A nanobody against a bacterial DUF2023 domain-containing protein

The site on this bacterial DUF2023 domain-containing protein poses a mixed chemical problem. Its strands carry aromatic and aliphatic side chains, while the neighboring helices and loops add charges of both signs. A binder has to cover oily surface without leaving those charges buried and unpaired.

Target sequence: MELFKNLIYEYKKGMRDLALYTCESDLVEEFIIILEKMKIQYLFINLPKNKSNLFFGNPFCLEIVRRFSNKELSKLSPYEDFILGIMLGYSRNEQYHRVLSRI

Starting nanobody: QVQLQESGGGLVQAGDSLRLSCAASGRTVIPALMGWFRQAPGKEREFVAASATGSIIADSVKGRFTISRNNAKNTVYLQMNSLKPEDTAVYYCVAAELYRPETSESEEGFDYWGQGTQVTVSS

The predicted pose of the binder on its target:
């Protein structure tokens, strides 16, 4: 819960455009209730082993994620993976090296 | 692609109840918002209800209709009580993968539409 609320704080302050929070699938409703009360856009994806990826933030970032070719992030194309890493605010230099090593 | 399959429509008498169901299938992304629109003969489509974790009910049916959802089955239900002849319409199931609070009652807020199911209420 503390990590999740920090992601919301960073988004509301303009420090990140897109957040990803991974939780147990049976707990995801608790988190989406919070996002709905705050009128924050989101989507979530159920994964194996009772896990869910909850994306929230900028509507354009969410639409890009919704259009990805695969629900499993490990199976994204190198360019999709790069786009995601940039949107999530990961180290840009690491993302440049990562995508170039995979194409 | 999300595919929506409505069921439960039919012909009923005024004052009766009817329960519509809609199941979503296709991609593994769970629709954040599911709901219902309706279109009466000669009229524009109008919002009826939508469900995320809470419910949104159109004023014209508030107190008579309720919406509920079973996420395990990816299914939304519209319980229609005290039906009136003016409720006669084709009822369309709708879904959106993203929760878009600003358009949750607008046609533009929904990405997927069912084929529709006829509800006819005779006097």
């Amino acid at each position: 819960m503390e990590l999740f609320k920090n992601l919301i704080y960073e988004y509301k302050k303009g420090m990140r455009d897109l957040a990803l929070y991974t939780c147990e699938s049976d707990l995801v409703e608790e988190f989406i209730i919070i996002l709905e009360k705050m009128k924050i856009q989101y989507l979530f994806i159920n994964l194996p082993k009772n896990k869910s990826n909850l994306f929230f933030g900028n509507p354009f970032c969410l639409e890009i994620v919704r259009r990805f070719s695969n629900k499993e992030l490990s199976k994204l194309s190198p360019y999709e993976d790069f786009i995601l890493g940039i949107m999530l605010g990961y180290s840009r230099n690491e993302q440049y090296h990562r995508v170039l090593s995979r194409i | 692609q999300v595919q929506l399959q409505e069921s439960g429509g039919g012909l009923v008498q005024a004052g009766d109840s009817l329960r519509l169901s809609c199941a979503a299938s296709g991609r593994t992304v769970i629709p954040a918002l599911m709901g219902w629109f309706r279109q009466a003969p000669g009229k524009e489509r109008e919002f009826v209800a939508a469900s995320a974790t809470g419910s949104i009910i159109a004023d014209s049916v508030k107190g008579r209709f309720t919406i509920s959802r079973n996420n395990a089955k990816n299914t939304v239900y519209l319980q229609m009580n005290s039906l009136k002849p003016e409720d006669t319409a084709v009822y369309y199931c709708v879904a959106a993968e993203l929760y878009r609070p600003e358009t949750s009652e607008s046609e533009e807020g929904f990405d997927y539409w069912g084929q529709g199911t006829q509800v006819t209420v005779s006097s």

All structures and outcomes here are computed predictions, and none has been tested by experiment. Residues are numbered sequentially along each chain, not by an antibody scheme. Each step makes substitutions in the binder, starting from the best design so far, called the reference.

How is binding affected by T28Y, in CDR1? Positively, the prediction says. The binder's Thr28 only grazes target Asn46 and Lys71, whereas tyrosine rests against target Ile45 and Lys71. The larger ring probably reaches nonpolar surface that threonine leaves uncovered. T28Y is carried forward.

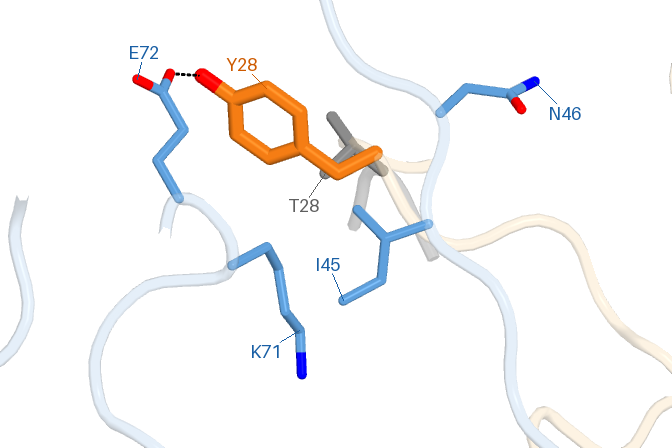
T28Y near target Ile45, Asn46, Lys71 and Glu72, with the old side chain gray, the new one orange and the target's residues blue. Each close-up shows one of several predicted models, with close polar atoms joined by dashes; the discussion ignores those that don't recur across predictions.

Could Y28F, I30F and A32I in CDR1, with L98E in CDR3, cost the binder some of its grip? Yes, the predicted grip loosens greatly. In the reference, binder Ile30 touches target Phe44, Ala32 touches target Tyr42, and Leu98 lies against target Leu43, Leu62 and Arg66. The variant cannot be placed reliably. A charge beside two leucines is a plausible cause, but no single substitution can be blamed.

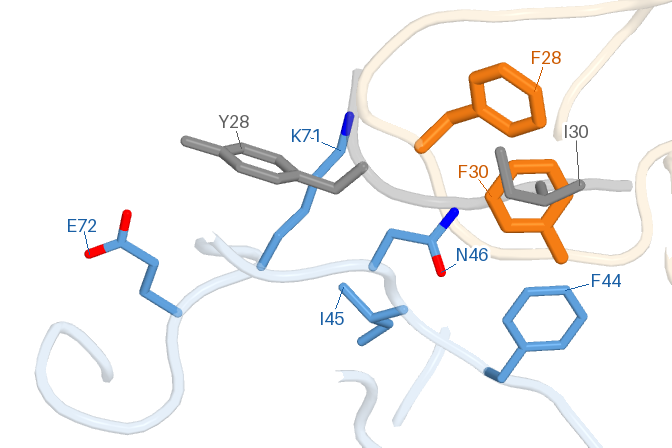
Y28F and I30F near target Phe44, Ile45, Asn46, Lys71 and Glu72.

Were the binder to carry L98W, how would it fare? Likely worse than the reference. Tryptophan keeps target Leu43 and Leu62, adds Gln41 and Pro59, and hydrogen-bonds to Glu63, but gives up Arg66. The binder's Arg100 and Pro101 both lose target Gln41, suggesting that the bulky ring makes its new contacts at its neighbors' expense.

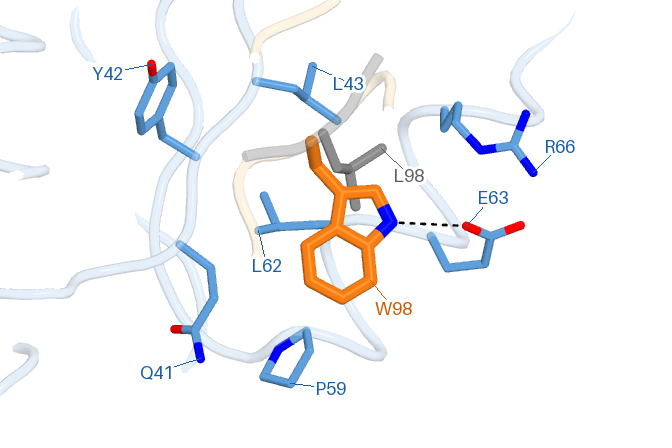
L98W among target Gln41, Leu43, Pro59, Leu62, Glu63 and Arg66.

In which direction does Y99S, in CDR3, push binding? Steeply downward, as modelled. The binder's Tyr99 lies against target Glu36 and Tyr42, and its backbone hydrogen-bonds to that of Tyr42. With serine, no dependable arrangement emerges. Serine has the same backbone and also carries a hydroxyl, so the missing ring is the likely cause.

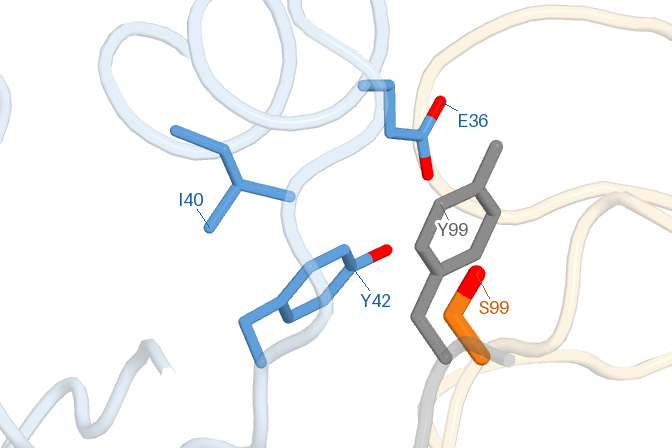
Y99S beside target Glu36, Ile40 and Tyr42.

Does E97Y, in CDR3, damage binding? It does; predicted binding suffers badly. The binder's Glu97 sits against target Arg66 and forms a salt bridge with it, while the variant's position on the target is uncertain. Tyrosine can stack on arginine, but here that apparently cannot replace a negative charge.

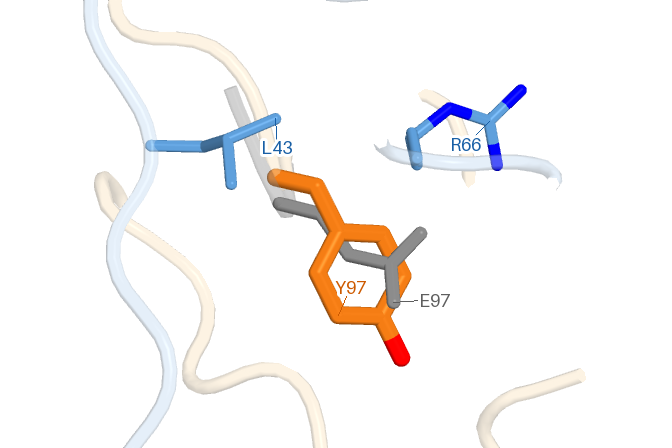
E97Y beside target Leu43 and Arg66.

What effect does Y99H have on binding? A strongly negative one, by prediction. The complex is too uncertain to show whether the contacts with target Glu36 and Tyr42 survive. Histidine is aromatic, but perhaps too small and polar to stand in for tyrosine.

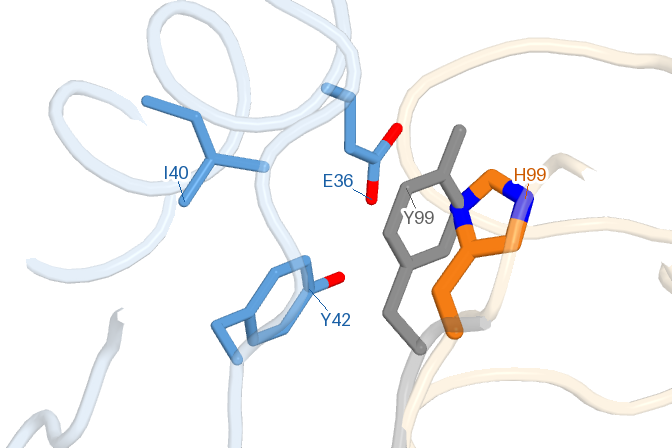
Y99H, laid onto the earlier design's pose, with target Glu36, Ile40 and Tyr42.

Could Y28F, E97D, Y99E and P101I together weaken the binder's hold? Yes, the computed hold is far weaker, and no trustworthy placement remains. Aspartate shortens the reach toward target Arg66, and glutamate at binder position 99 would put like charges together at target Glu36. Either could hurt, but their effects cannot be separated from the rest.

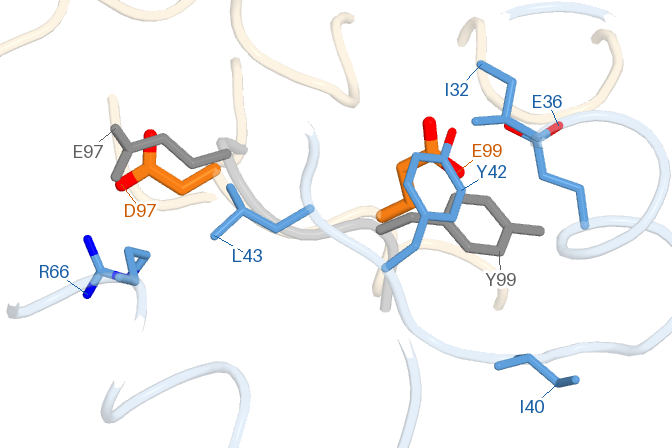
Y99E and E97D, laid onto the earlier design's pose, with target Glu36, Tyr42, Leu43 and Arg66.

How would a binder with Y99M fare? Likely far worse than the reference. The nanobody has no well-defined position, so there are no new contacts to inspect. Methionine is sizable and hydrophobic, but its flexible chain presumably cannot reproduce tyrosine's flat fit against target Glu36 and Tyr42.

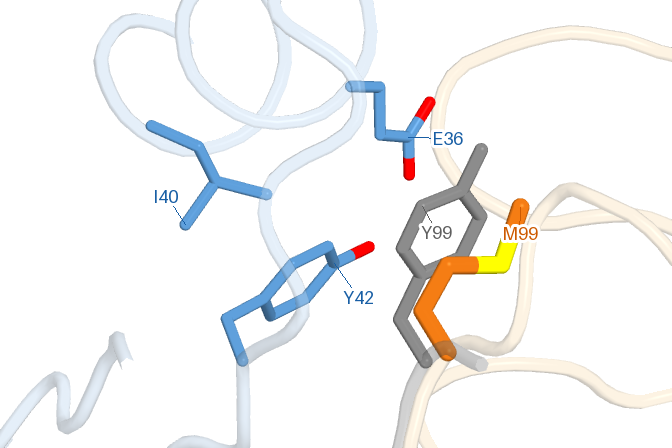
Y99M beside target Glu36, Ile40 and Tyr42.

Which way does P101L, in CDR3, move binding? Downward, in the prediction. Leucine touches target Lys39 and Gln41 just as proline does, but the binder's adjacent Arg100 loses Gln41. Proline restricts the backbone, so its value may lie in shaping the loop.

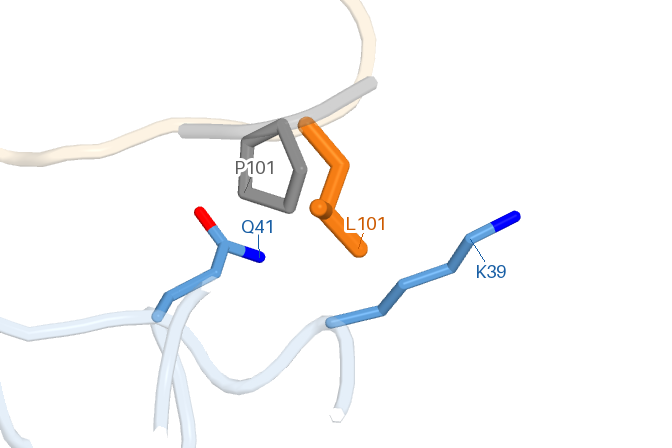
P101L beside target Lys39 and Gln41.

Does Y28F alone harm binding? It doesn't; predicted binding is about the same. Phenylalanine keeps target Ile45 and Lys71 and adds Asn70, while binder Tyr112 gains a hydrogen bond to target Arg66. The ring therefore seems to matter more than the hydroxyl. The reference keeps Tyr28.

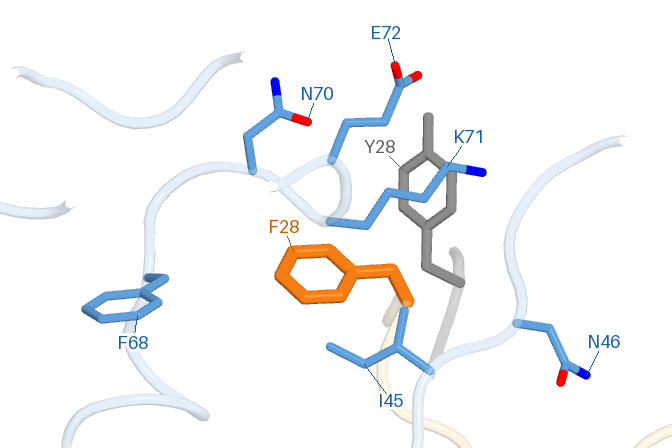
Y28F near target Ile45, Phe68, Asn70 and Lys71.

How does binding respond to Y112K, in CDR3? Negatively, as computed. The binder's Tyr112 only brushes target Arg66, and lysine makes no lasting contact at all. Losing the ring may matter, as may adding a positive charge near that arginine.

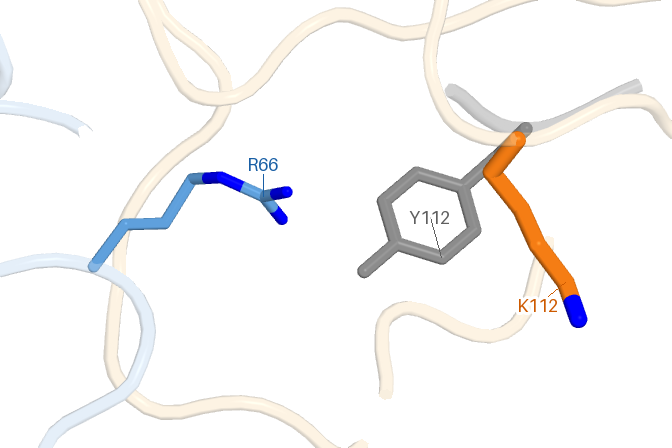
Y112K with target Arg66.

Could L98I loosen the binder's grip? No, the predicted grip tightens. Isoleucine retains target Leu43, Leu62 and Arg66 and adds Glu63, although binder Pro101 loses target Gln41. Branching closer to the backbone may improve the fit without tryptophan's bulk. L98I joins T28Y in the reference.

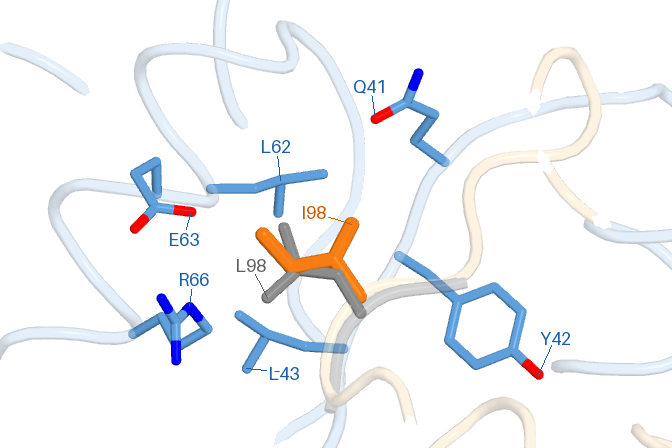
L98I among target Leu43, Leu62, Glu63 and Arg66.

Were the binder to carry P101Q, how would it compare? Likely far worse than the reference. Both proline and glutamine touch target Lys39, so the contacts do not explain the drop. As with leucine, a less constrained loop is one possibility.

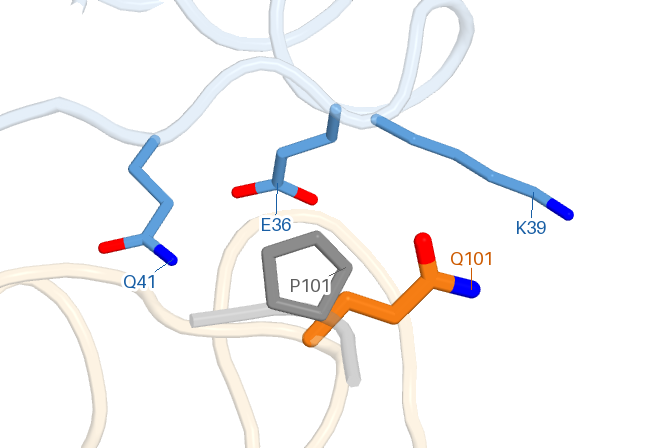
P101Q near target Glu36, Lys39 and Gln41.

In which direction does Y99N send binding? Far downward, by prediction. Asparagine keeps the backbone bond and packing with target Tyr42, and adds hydrogen bonds to Glu36 and Tyr42, while binder Pro101 regains target Gln41. However, position 99 no longer packs against Glu36, and binder Thr53, in CDR2, loses its backbone hydrogen bond to that residue. Polar bonds seem a poor exchange for tyrosine's broad ring.

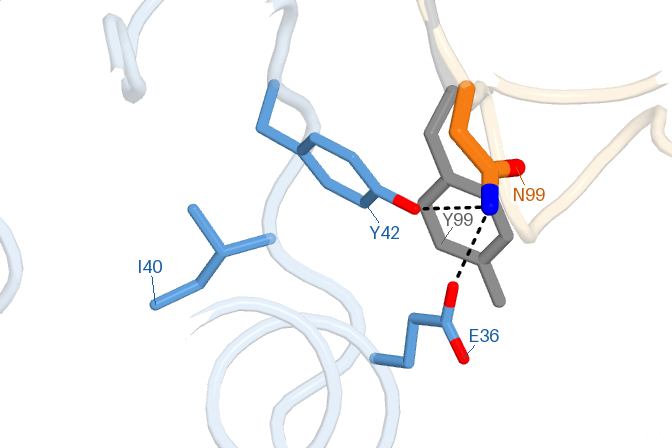
Y99N beside target Glu36, Ile40 and Tyr42.

Do Y28T, I30K, T53L and R100L together damage binding? They do; modelled binding suffers greatly, and the nanobody sits differently. Binder position 28 loses target Ile45, Asn70 and Lys71, plus a hydrogen bond that the reference now makes to the backbone of Phe68. Position 30 trades its packing and backbone pairing with target Phe44 for a backbone hydrogen bond to Asn46.

The binder's Thr53 touches target Ile32, Ile33 and Glu36 and hydrogen-bonds to Glu36, whereas leucine meets Glu29, Ile32 and Phe44 without those bonds. Binder Leu100 touches target Leu43 and Arg66 but cannot make arginine's salt bridge to Glu63. Which loss matters most is unresolved.

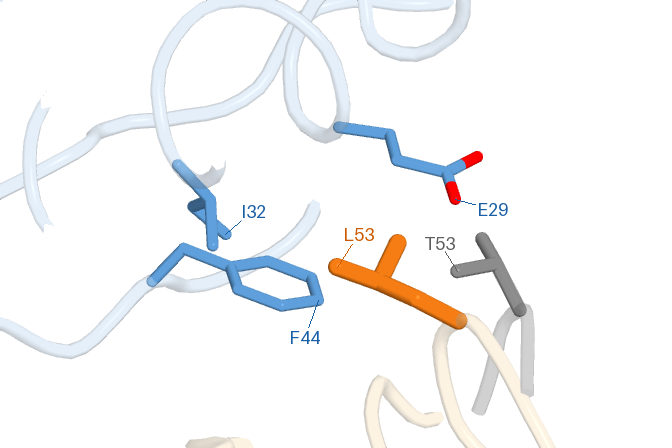
T53L, with the old binder laid onto the new pose, near target Glu29, Ile32 and Phe44.

How is binding affected by A32F, in CDR1? Very negatively, the prediction says. Phenylalanine keeps alanine's contact with target Tyr42 and reaches Phe44. Yet binder Ile30 loses its packing against Phe44, and binder Thr53 its backbone hydrogen bond to target Glu36. The ring probably crowds a space suited to a small residue.

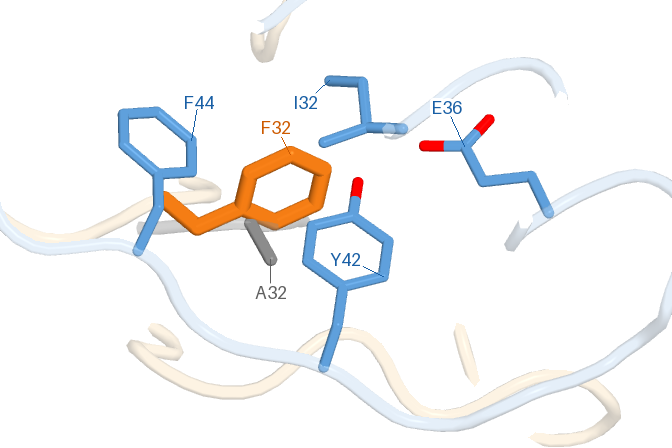
A32F among target Ile32, Glu36, Tyr42 and Phe44.

Could V29I and I30V in CDR1, with T103V and E105R in CDR3, cost the binder some grip? No, the grip is expected to tighten. Binder Ile29 keeps valine's contacts with target Leu43 and Ile45 and extends to Arg66. Binder Val30 drops target Asn46 but preserves the packing and backbone pairing with Phe44. Positions 103 and 105 make no persistent target contact before or after. The contacts point toward CDR1, although no substitution is tested alone. All four are kept.

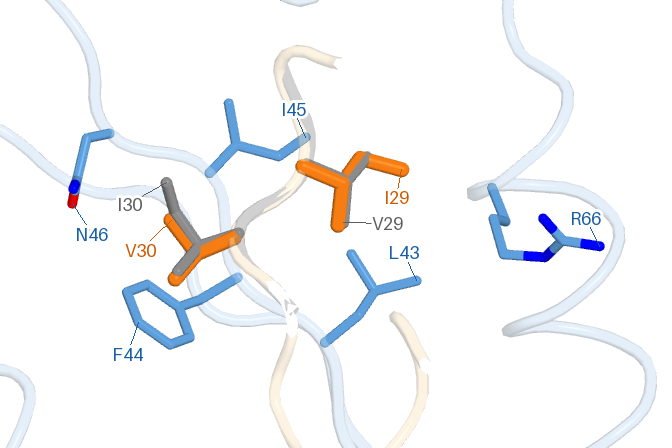
V29I and I30V near target Leu43, Phe44, Ile45, Asn46 and Arg66.

The best design overall carries T28Y, V29I, I30V, L98I, T103V and E105R. It is predicted to bind far better than the starting nanobody, and its interface is modelled with confidence.

Final sequence: QVQLQESGGGLVQAGDSLRLSCAASGRYIVPALMGWFRQAPGKEREFVAASATGSIIADSVKGRFTISRNNAKNTVYLQMNSLKPEDTAVYYCVAAEIYRPEVSRSEEGFDYWGQGTQVTVSS

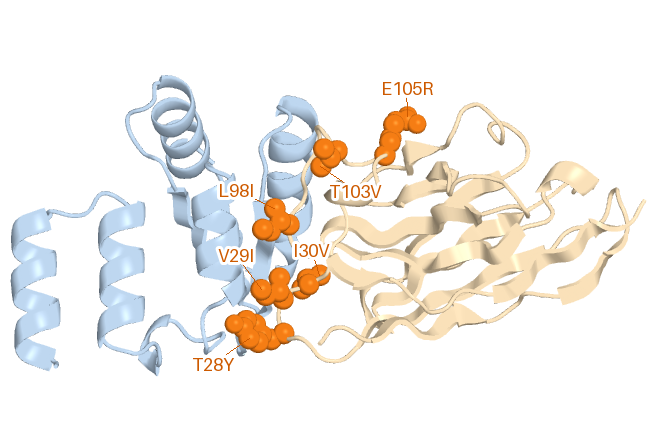
The whole final complex, with the target pale blue, the binder pale orange and side chains that differ from the start as orange spheres.

The predictions favor a binder that pairs its backbone with target Tyr42 and Phe44 and surrounds those bonds with closely fitting side chains. In CDR1, that means an aromatic ring at 28, aliphatic residues at 29 and 30, and a small residue at 32. In CDR3, it means glutamate at 97 for target Arg66, isoleucine at 98 for target Leu43 and Leu62, tyrosine at 99 and 112, and proline at 101. The binder's Thr53 and Arg100 supply partners for target Glu36 and Glu63, though neither is varied alone. The changes to avoid, on these predictions, are bulky rings at binder positions 32 and 98, lysine at 112, and the loss of Glu97, Pro101 or, most consistently, Tyr99.